Substitutions in a nanobody designed against SufU

The target is the bacterial zinc-dependent sulfurtransferase SufU: MSTAETDLYQELVVDHKRAPRNFGTLPAPTHHARGHNPQCGDDLSVELCVEQGCLKGIRFNGQGCAICIASASMMTEAVKGREVEFATQLQQRFRAVITGQLEPEEAQLGKLVSLAGVRRYPSRVKCALLGWHALMHALTDPADAPAVSTEPTESTPTNTP

The starting nanobody is: QLQLVETGGGLVKPGGSLRLSCVVSGFTLSDYAMAWVRQAPGKELEWVSTIFRGGGATHYEDSVRGRFTISTDNAKNTLYLQMSSLKPEDTAVYYCARVRRINDGFEFVIVPWGQGTQVTVSS

Structure prediction before any mutation:
């Protein structure tokens, strides 16, 4: 057995994989998105109830590796009942930590700090971010909208005179 | 054809207020996250504010938080930016944009390009 990734499977990560929080569906979601990681086969959906700028409800469903499921589970715990702005800021900090751009500080990430070791394993970064990508996608695009690049991948007419 | 038309800019003294409008055609504004971005002379585009799908959740760049308010009128398919306590540093051409996720989900798309609306804050 390789020991290269054993430090990723701390008790908190195993707990959230085994007993994911906020797993399932919402009765009347306002936002929905699906995320898929073709490299590892992880496949998640996220449902939100957004009212007055707050994530009043959040659930996730699907299948994935332990890192993917635990990260999504911890995400839902961290952002449920909070402002969308808080969730987007937390996503930015979490991404910065696991990509090596920011040093971990336990008080700022809470339980998510248990995933900081992902930064040493680039193939697992996408696993850790999948639920967060689905969350951000639900907030930004329709569920059926295709992804497009920002510039200059489309020959869309300009409004220049 | 997708079209975004910005209006409401002008010359204002420091501490003043303006309301920018962006009339959208070619798509339903409430189906997407929308943003305001700005470009000061000689500088790169700077993100100002985002309103997320459904219109209830917002996000602001630190320097404008508390002074600017992004909002929508879905019946008019129009995006707004209410600017108050304006500073000379807010001088820029302001553009509205549709937010689209690419790769990591935070890239902005300005399509189509408009002329924007000029905001000048000067004594």

All structures and binding outcomes here are predicted, not measured. Numbering is sequential along each chain, and substituted residues are always the binder's.

The site centers on the target's helical residues Met136 to Thr140 and the following loop, with Val84, Glu85 and Thr88 alongside. The binder's CDR2 loop supplies much of the contact, flanked by CDR1 and CDR3, and its framework Arg65 forms a salt bridge with target Glu85.

Trial 1 changes Arg53 to Ser, Arg101 to Asn and Ile102 to Leu. Arg53 lies against target His31 and Ala138 to Pro142, Arg101 touches target His137, and Ile102 has no consistent partner. Together, the substitutions seem to diminish predicted affinity. No reliable binding pose emerges, and their separate effects cannot be told apart here.

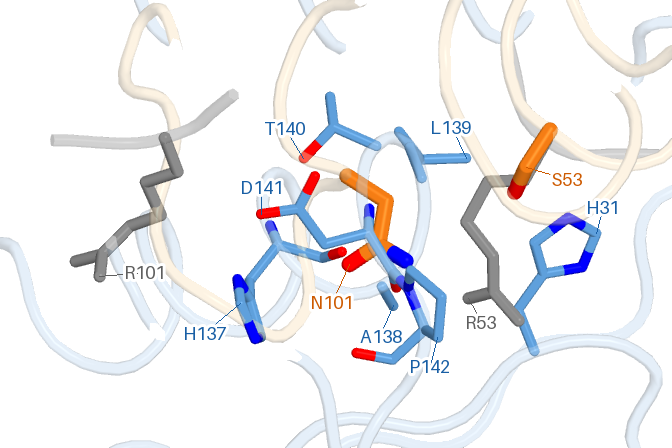
Arg53 to Ser and Arg101 to Asn are superposed near target His31 and His137 to Pro142, with old side chains gray, new ones orange and target residues blue. These views use one predicted model apiece and draw its polar contacts as dashes; the description keeps to bonds found in a majority of the models.

Trial 2 changes Tyr32 to Met, Phe52 to Leu and Phe106 to Trp. On the target, Tyr32 touches Pro142, Phe52 covers Val84, Thr88, Met136, Leu139 and Thr140, and Phe106 grazes Gln91. Modelled engagement wanes. The complex becomes uncertain, possibly through lost aromatic packing, though no single substitution can be blamed.

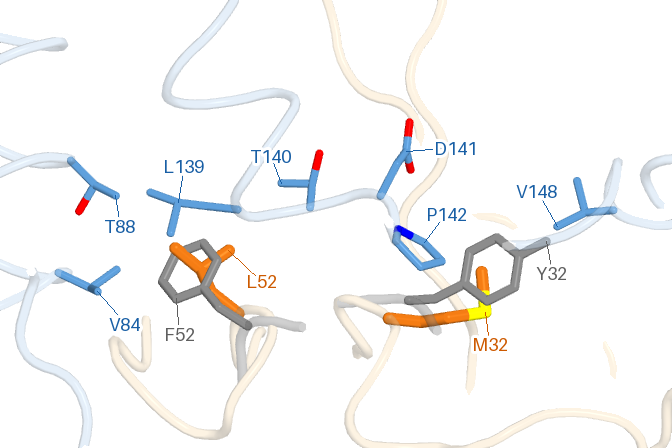
Phe52 to Leu and Tyr32 to Met appear with target Val84, Leu139 and Pro142.

Trial 3 changes only Phe52 to Ile, over that same largely nonpolar patch. In this binder, the substitution is predicted to impair binding. The variant cannot be placed reliably, suggesting that a shorter, branched side chain cannot cover the surface the ring spans.

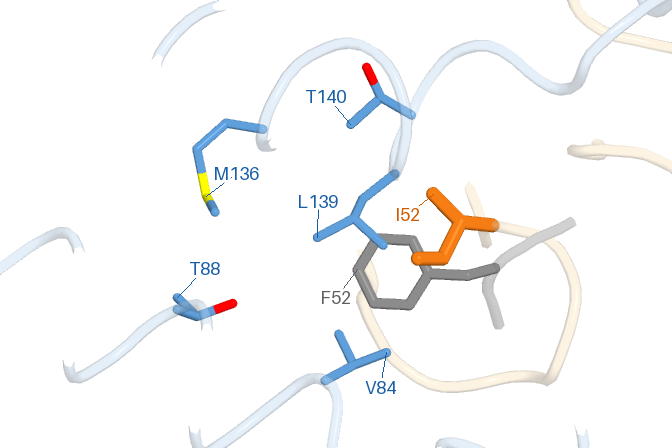
Phe52 to Ile appears with target Val84, Thr88, Met136, Leu139 and Thr140.

Trial 4 changes Pro112 to His, at a CDR3 position without a stable target contact. The change is computed to reduce affinity. The pose is uncertain, and contacts do not explain why; proline may help hold the loop's shape.

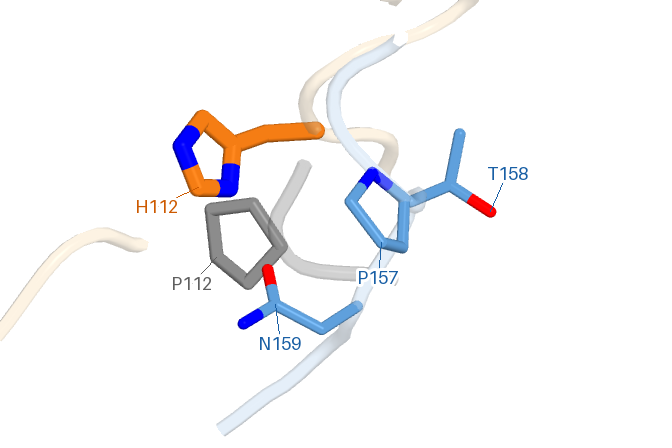
Pro112 to His appears with target Pro157 to Asn159.

Trial 5 changes Phe106 to Ile in CDR3, where the ring only brushes target Gln91. Predicted affinity falls relative to the best design so far. No dependable pose remains, a result that so marginal a contact does not explain.

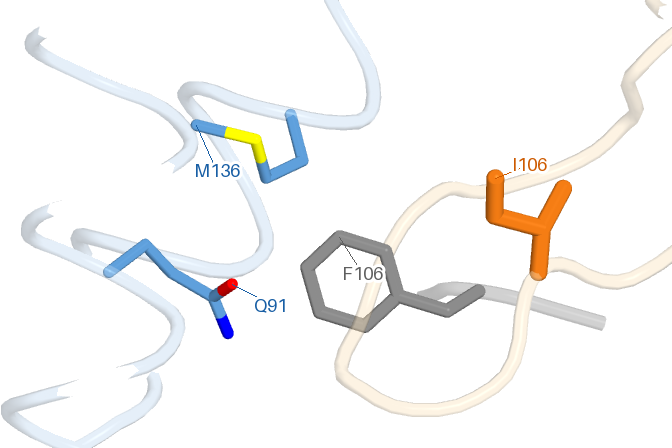
Phe106 to Ile appears with target Gln91 and Met136.

Trial 6 changes Arg53 to Ser alone, in CDR2. The arginine hydrogen-bonds to the target backbone at Ala138 and Asp141. The substitution seems to diminish modelled affinity, leaving the complex poorly defined. Arginine is well suited to the carbonyls exposed at a helix end, and serine is probably too short to reach them.

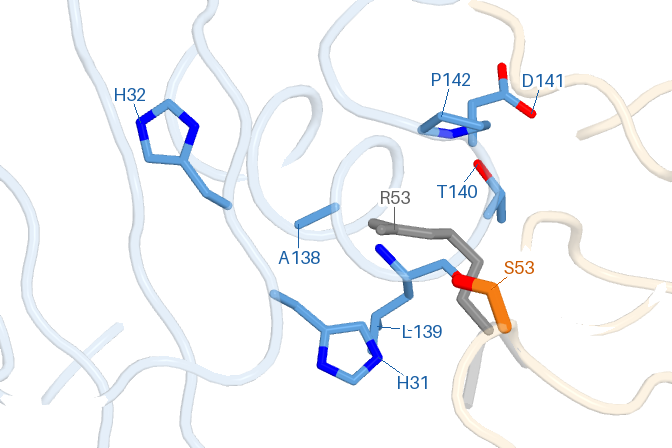
Arg53 to Ser is superposed near target His31 and Ala138 to Pro142.

Trial 7 changes Val99 to Arg, where CDR3 rests on target Thr140. Predicted engagement weakens. The variant has no settled placement, perhaps because a long, charged side chain crowds a space that suits compact valine.

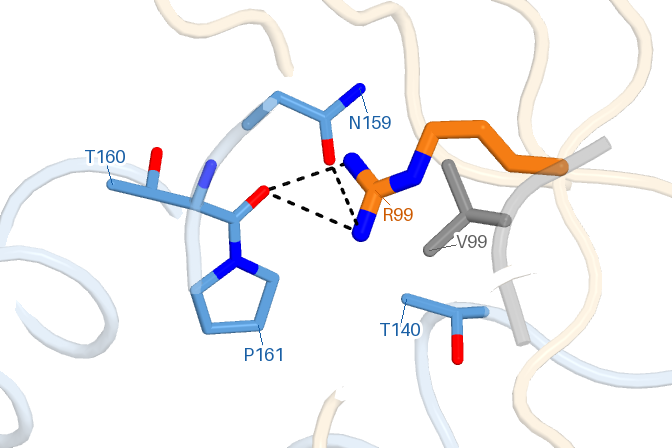
Val99 to Arg appears with target Thr140 and Asn159 to Pro161.

Trial 8 changes Ile110 to Tyr, at a CDR3 position lacking a regular target partner. The substitution improves predicted binding and is carried forward. Tyr110 lies against Pro157 and Thr160 in the target's C-terminal tail. The pose shifts, bringing binder Val37, Leu45 and Trp47 onto that proline, while Phe52 loses its packing against target Met136, and Arg53 against target His31. Aromatic rings pair well with proline, so tyrosine may help gather the tail against the framework.

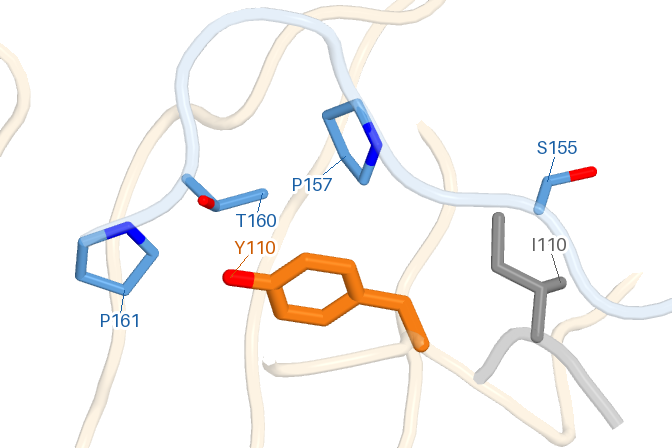
Ile110 to Tyr is superposed near target Ser155, Pro157, Thr160 and Pro161.

Trial 9 changes Arg101 to Ser in CDR3. The arginine now touches target His133 and His137, hydrogen-bonding to the former. The change is computed to enhance affinity greatly and is kept. Ser101 retains the His137 contact as the binder moves. Binder Leu2, Tyr32 and Tyr60 gain contacts with target Glu151, Asp141 and Glu85, respectively, and the framework releases target Pro157. Removing a positive charge beside the histidines may allow a better fit.

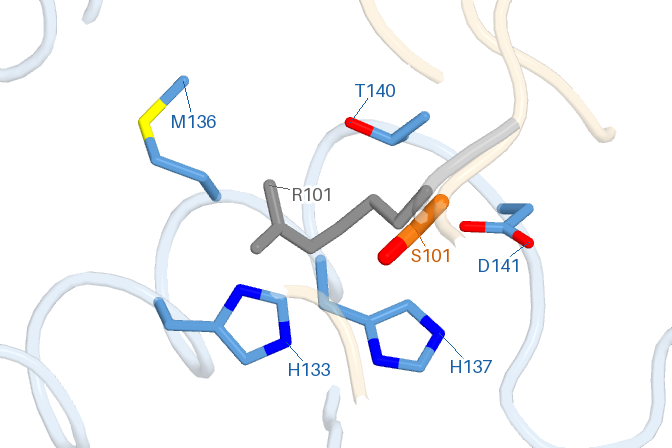
Arg101 to Ser appears with target His133, His137 and Asp141.

Trial 10 changes Ala33 to His, Arg100 to Leu and Asp104 to Ser. Ala33 shares a backbone hydrogen bond with target Thr140, Arg100 forms salt bridges with target Asp141 and Glu151, and Asp104 makes only glancing contacts. Predicted affinity falls sharply against the best design so far. No credible pose results; crowding at position 33 and lost charge pairing are both plausible causes.

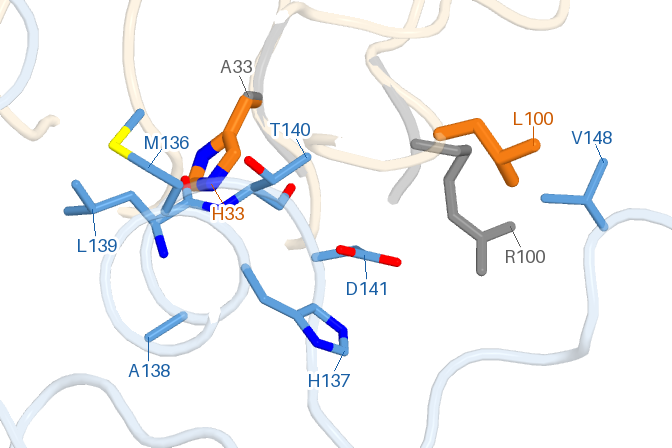
Arg100 to Leu and Ala33 to His are superposed near target Thr140, Asp141 and Val148.

Trial 11 changes Tyr110 to Arg. In the current pose, the tyrosine has no persistent target contact. The substitution seems to diminish predicted affinity greatly. Arg110 finds no partner either, but the binder shifts: Phe52, Arg53 and Phe106 gain contacts, while Leu2 leaves target Glu151 and Tyr32 leaves target Asp141 and Ala145. The effect is probably indirect, perhaps acting through the shape of CDR3.

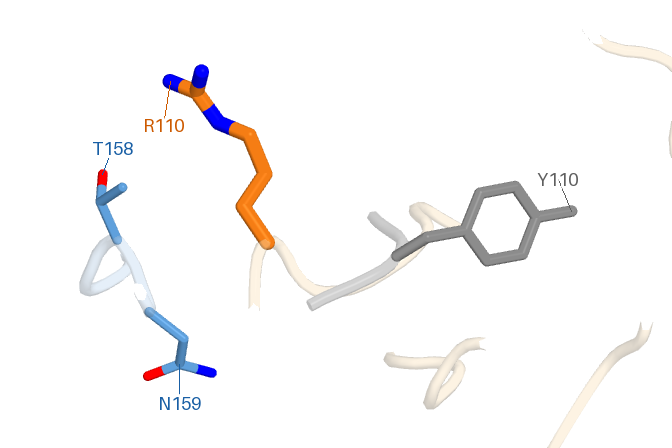
Tyr110 to Arg is superposed near target Thr158 and Asn159.

Trial 12 changes Phe108 to Tyr, where CDR3 meets target Met136 and Thr140. Modelled engagement persists about unchanged, and the substitution is not kept. Tyr108 holds only the Thr140 contact, so the added hydroxyl appears tolerated without offering a benefit.

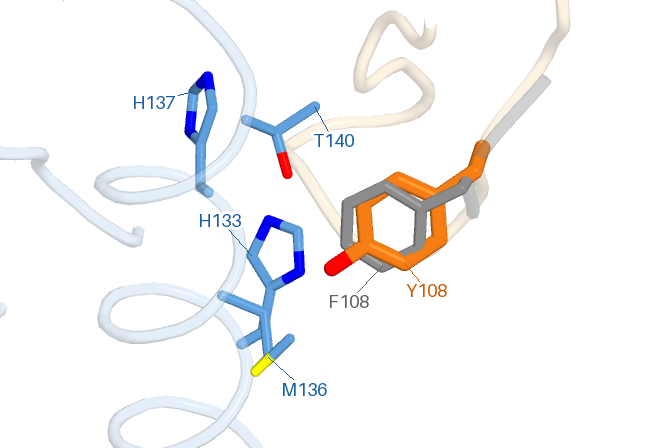
Phe108 to Tyr appears with target Met136 and Thr140.

Trial 13 changes Arg98 to Tyr, at a CDR3 residue salt-bridged to target Glu151. The substitution is predicted to impair binding severely. The pose becomes unreliable, plausibly because neutral tyrosine cannot replace the charge pair.

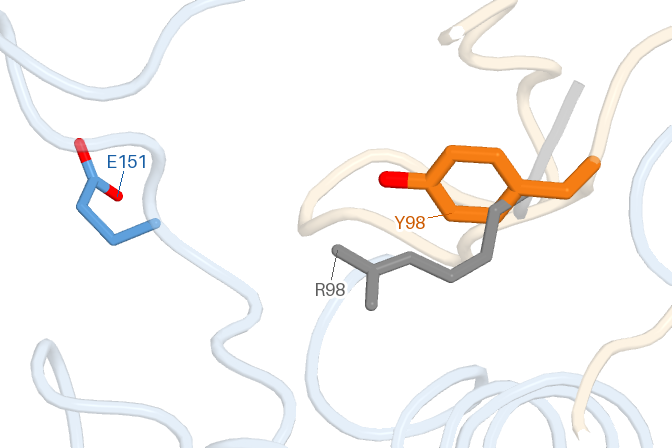
Arg98 to Tyr appears with target Glu151.

Trial 14 changes His59 to Tyr, Arg100 to Tyr and Ser101 to Arg. On the target, His59 touches Glu85 and hydrogen-bonds to Thr88, Arg100 pairs with Asp141 and Glu151, and Ser101 touches His137. The combination is computed to reduce affinity greatly. It gives no well-defined complex. Reversing trial 9 probably contributes, but either tyrosine could also disrupt polar contacts.

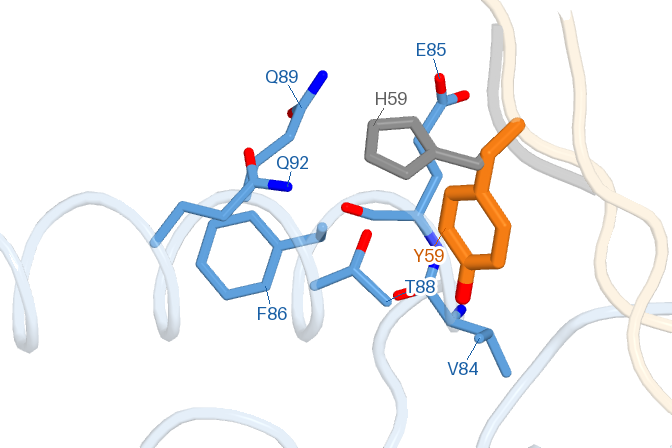
His59 to Tyr is superposed near target Glu85, Thr88 and Gln89.

Trial 15 changes Thr58 to Tyr, His59 to Asn and Phe108 to His. On the target, Thr58 skims Glu85, His59 engages Glu85 and Thr88, and Phe108 covers Met136 and Thr140. Predicted affinity falls below that of the best design so far. Tyr58 and Asn59 preserve the old contacts, but His108 loses Met136. Binder Tyr60 also loses its bond to target Glu85, while Ser101 and Trp113 gain contacts with target Asp141 and Thr156, respectively. Poorer nonpolar packing at position 108 is one possible cause, although losing the Met136 contact is tolerated in trial 12.

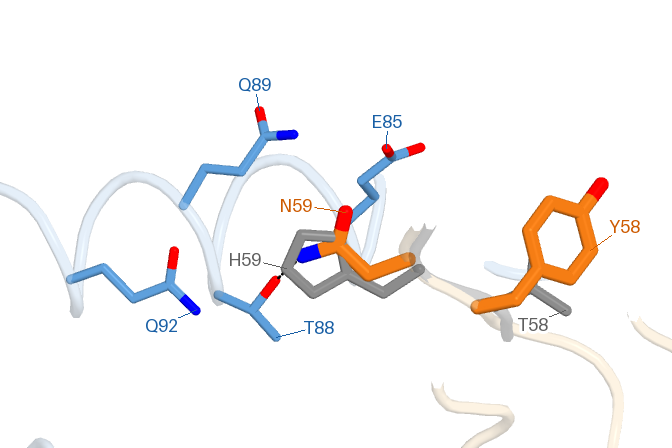
His59 to Asn and Thr58 to Tyr appear with target Glu85 and Thr88.

Trial 16 changes Arg53 to Asn, Ala57 to Thr and Gly105 to His. Arg53 grips the target's helix end, Ala57 sits against target Gly53 and Val84, and the Gly105 backbone hydrogen-bonds to target His133. The set seems to diminish computed affinity greatly, and the binder's position becomes uncertain. Shortening residue 53 may hurt as in trial 6, while the other substitutions add bulk at close contacts.

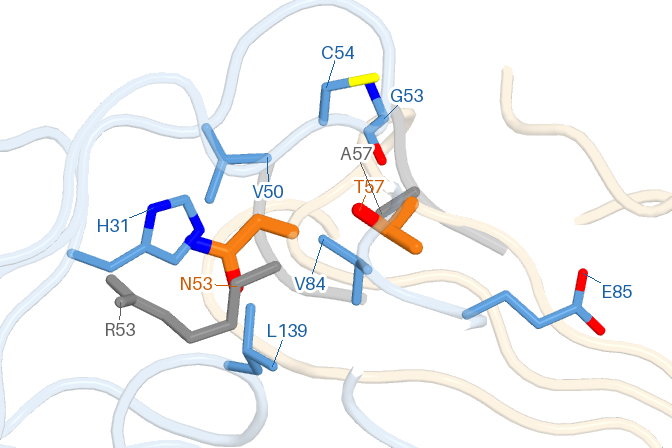
Arg53 to Asn and Ala57 to Thr are superposed near target His31, Gly53, Val84 and Leu139.

Trial 17 changes Gly56 to Ala, Ser101 to Met and Ile102 to Arg. Gly56 shares a backbone hydrogen bond with target Gly53, Ser101 touches target His137, and Ile102 touches target Val148. Predicted engagement intensifies, and all three are kept. Ala56 retains its bond and adds target Val50. Met101 spreads across target His133, Met136 and His137, its backbone bonding to target Asp141, and Arg102 bonds to the backbone of target Thr150. The pose shifts, returning binder Val37 and Trp47 to the tail at the cost of some Leu2, Tyr32 and Phe52 contacts. Methionine may supply reach without arginine's charge, but its contribution is not isolated.

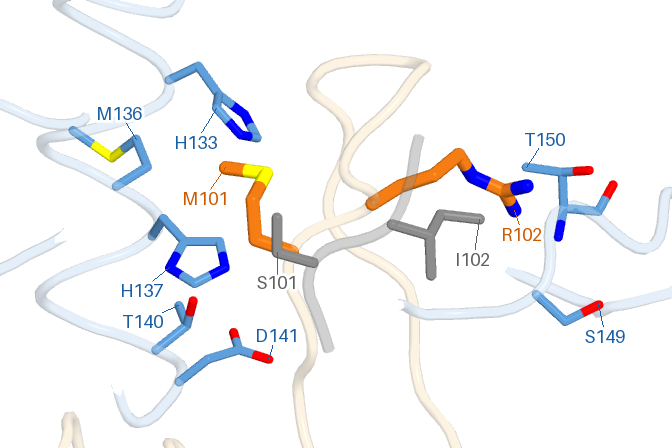
Ser101 to Met and Ile102 to Arg appear with target His133, Met136, His137 and Thr150.

The best design overall comes from trial 17 and carries Gly56 to Ala, Arg101 to Met, Ile102 to Arg and Ile110 to Tyr. Its interface is modelled with confidence, and its predicted binding is far better than the starting design's.

Its sequence is: QLQLVETGGGLVKPGGSLRLSCVVSGFTLSDYAMAWVRQAPGKELEWVSTIFRGGAATHYEDSVRGRFTISTDNAKNTLYLQMSSLKPEDTAVYYCARVRMRNDGFEFVYVPWGQGTQVTVSS

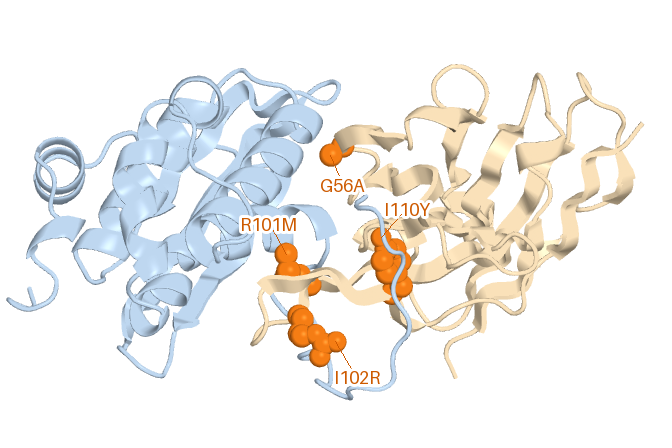
The whole final complex shows the target in pale blue and the binder in pale orange, with side chains that differ from the start as orange spheres.

Against SufU, the predictions favor a binder anchored around target Leu139 to Pro142. They favor an aromatic ring at binder position 52 for the nonpolar patch, arginine at 53 for the helix-end carbonyls, and compact valine at 99. Arg98 appears to suit the acidic loop beyond the helix. Arg100, small residues at 33, 56 and 57, and Arg102 are also favored, though only on evidence from combined substitutions. Position 101 does better with uncharged serine or, in combination, methionine beside the target's histidines. Position 108 accepts phenylalanine or tyrosine, and tyrosine at 110 can join the framework in holding the target's tail.

The predictions disfavor shortening binder residues 52 and 53, replacing Arg98 with tyrosine, and placing arginine at 99, 101 or 110. They also favor keeping Phe106 and Pro112, whose replacement is costly even when they show little contact with the target.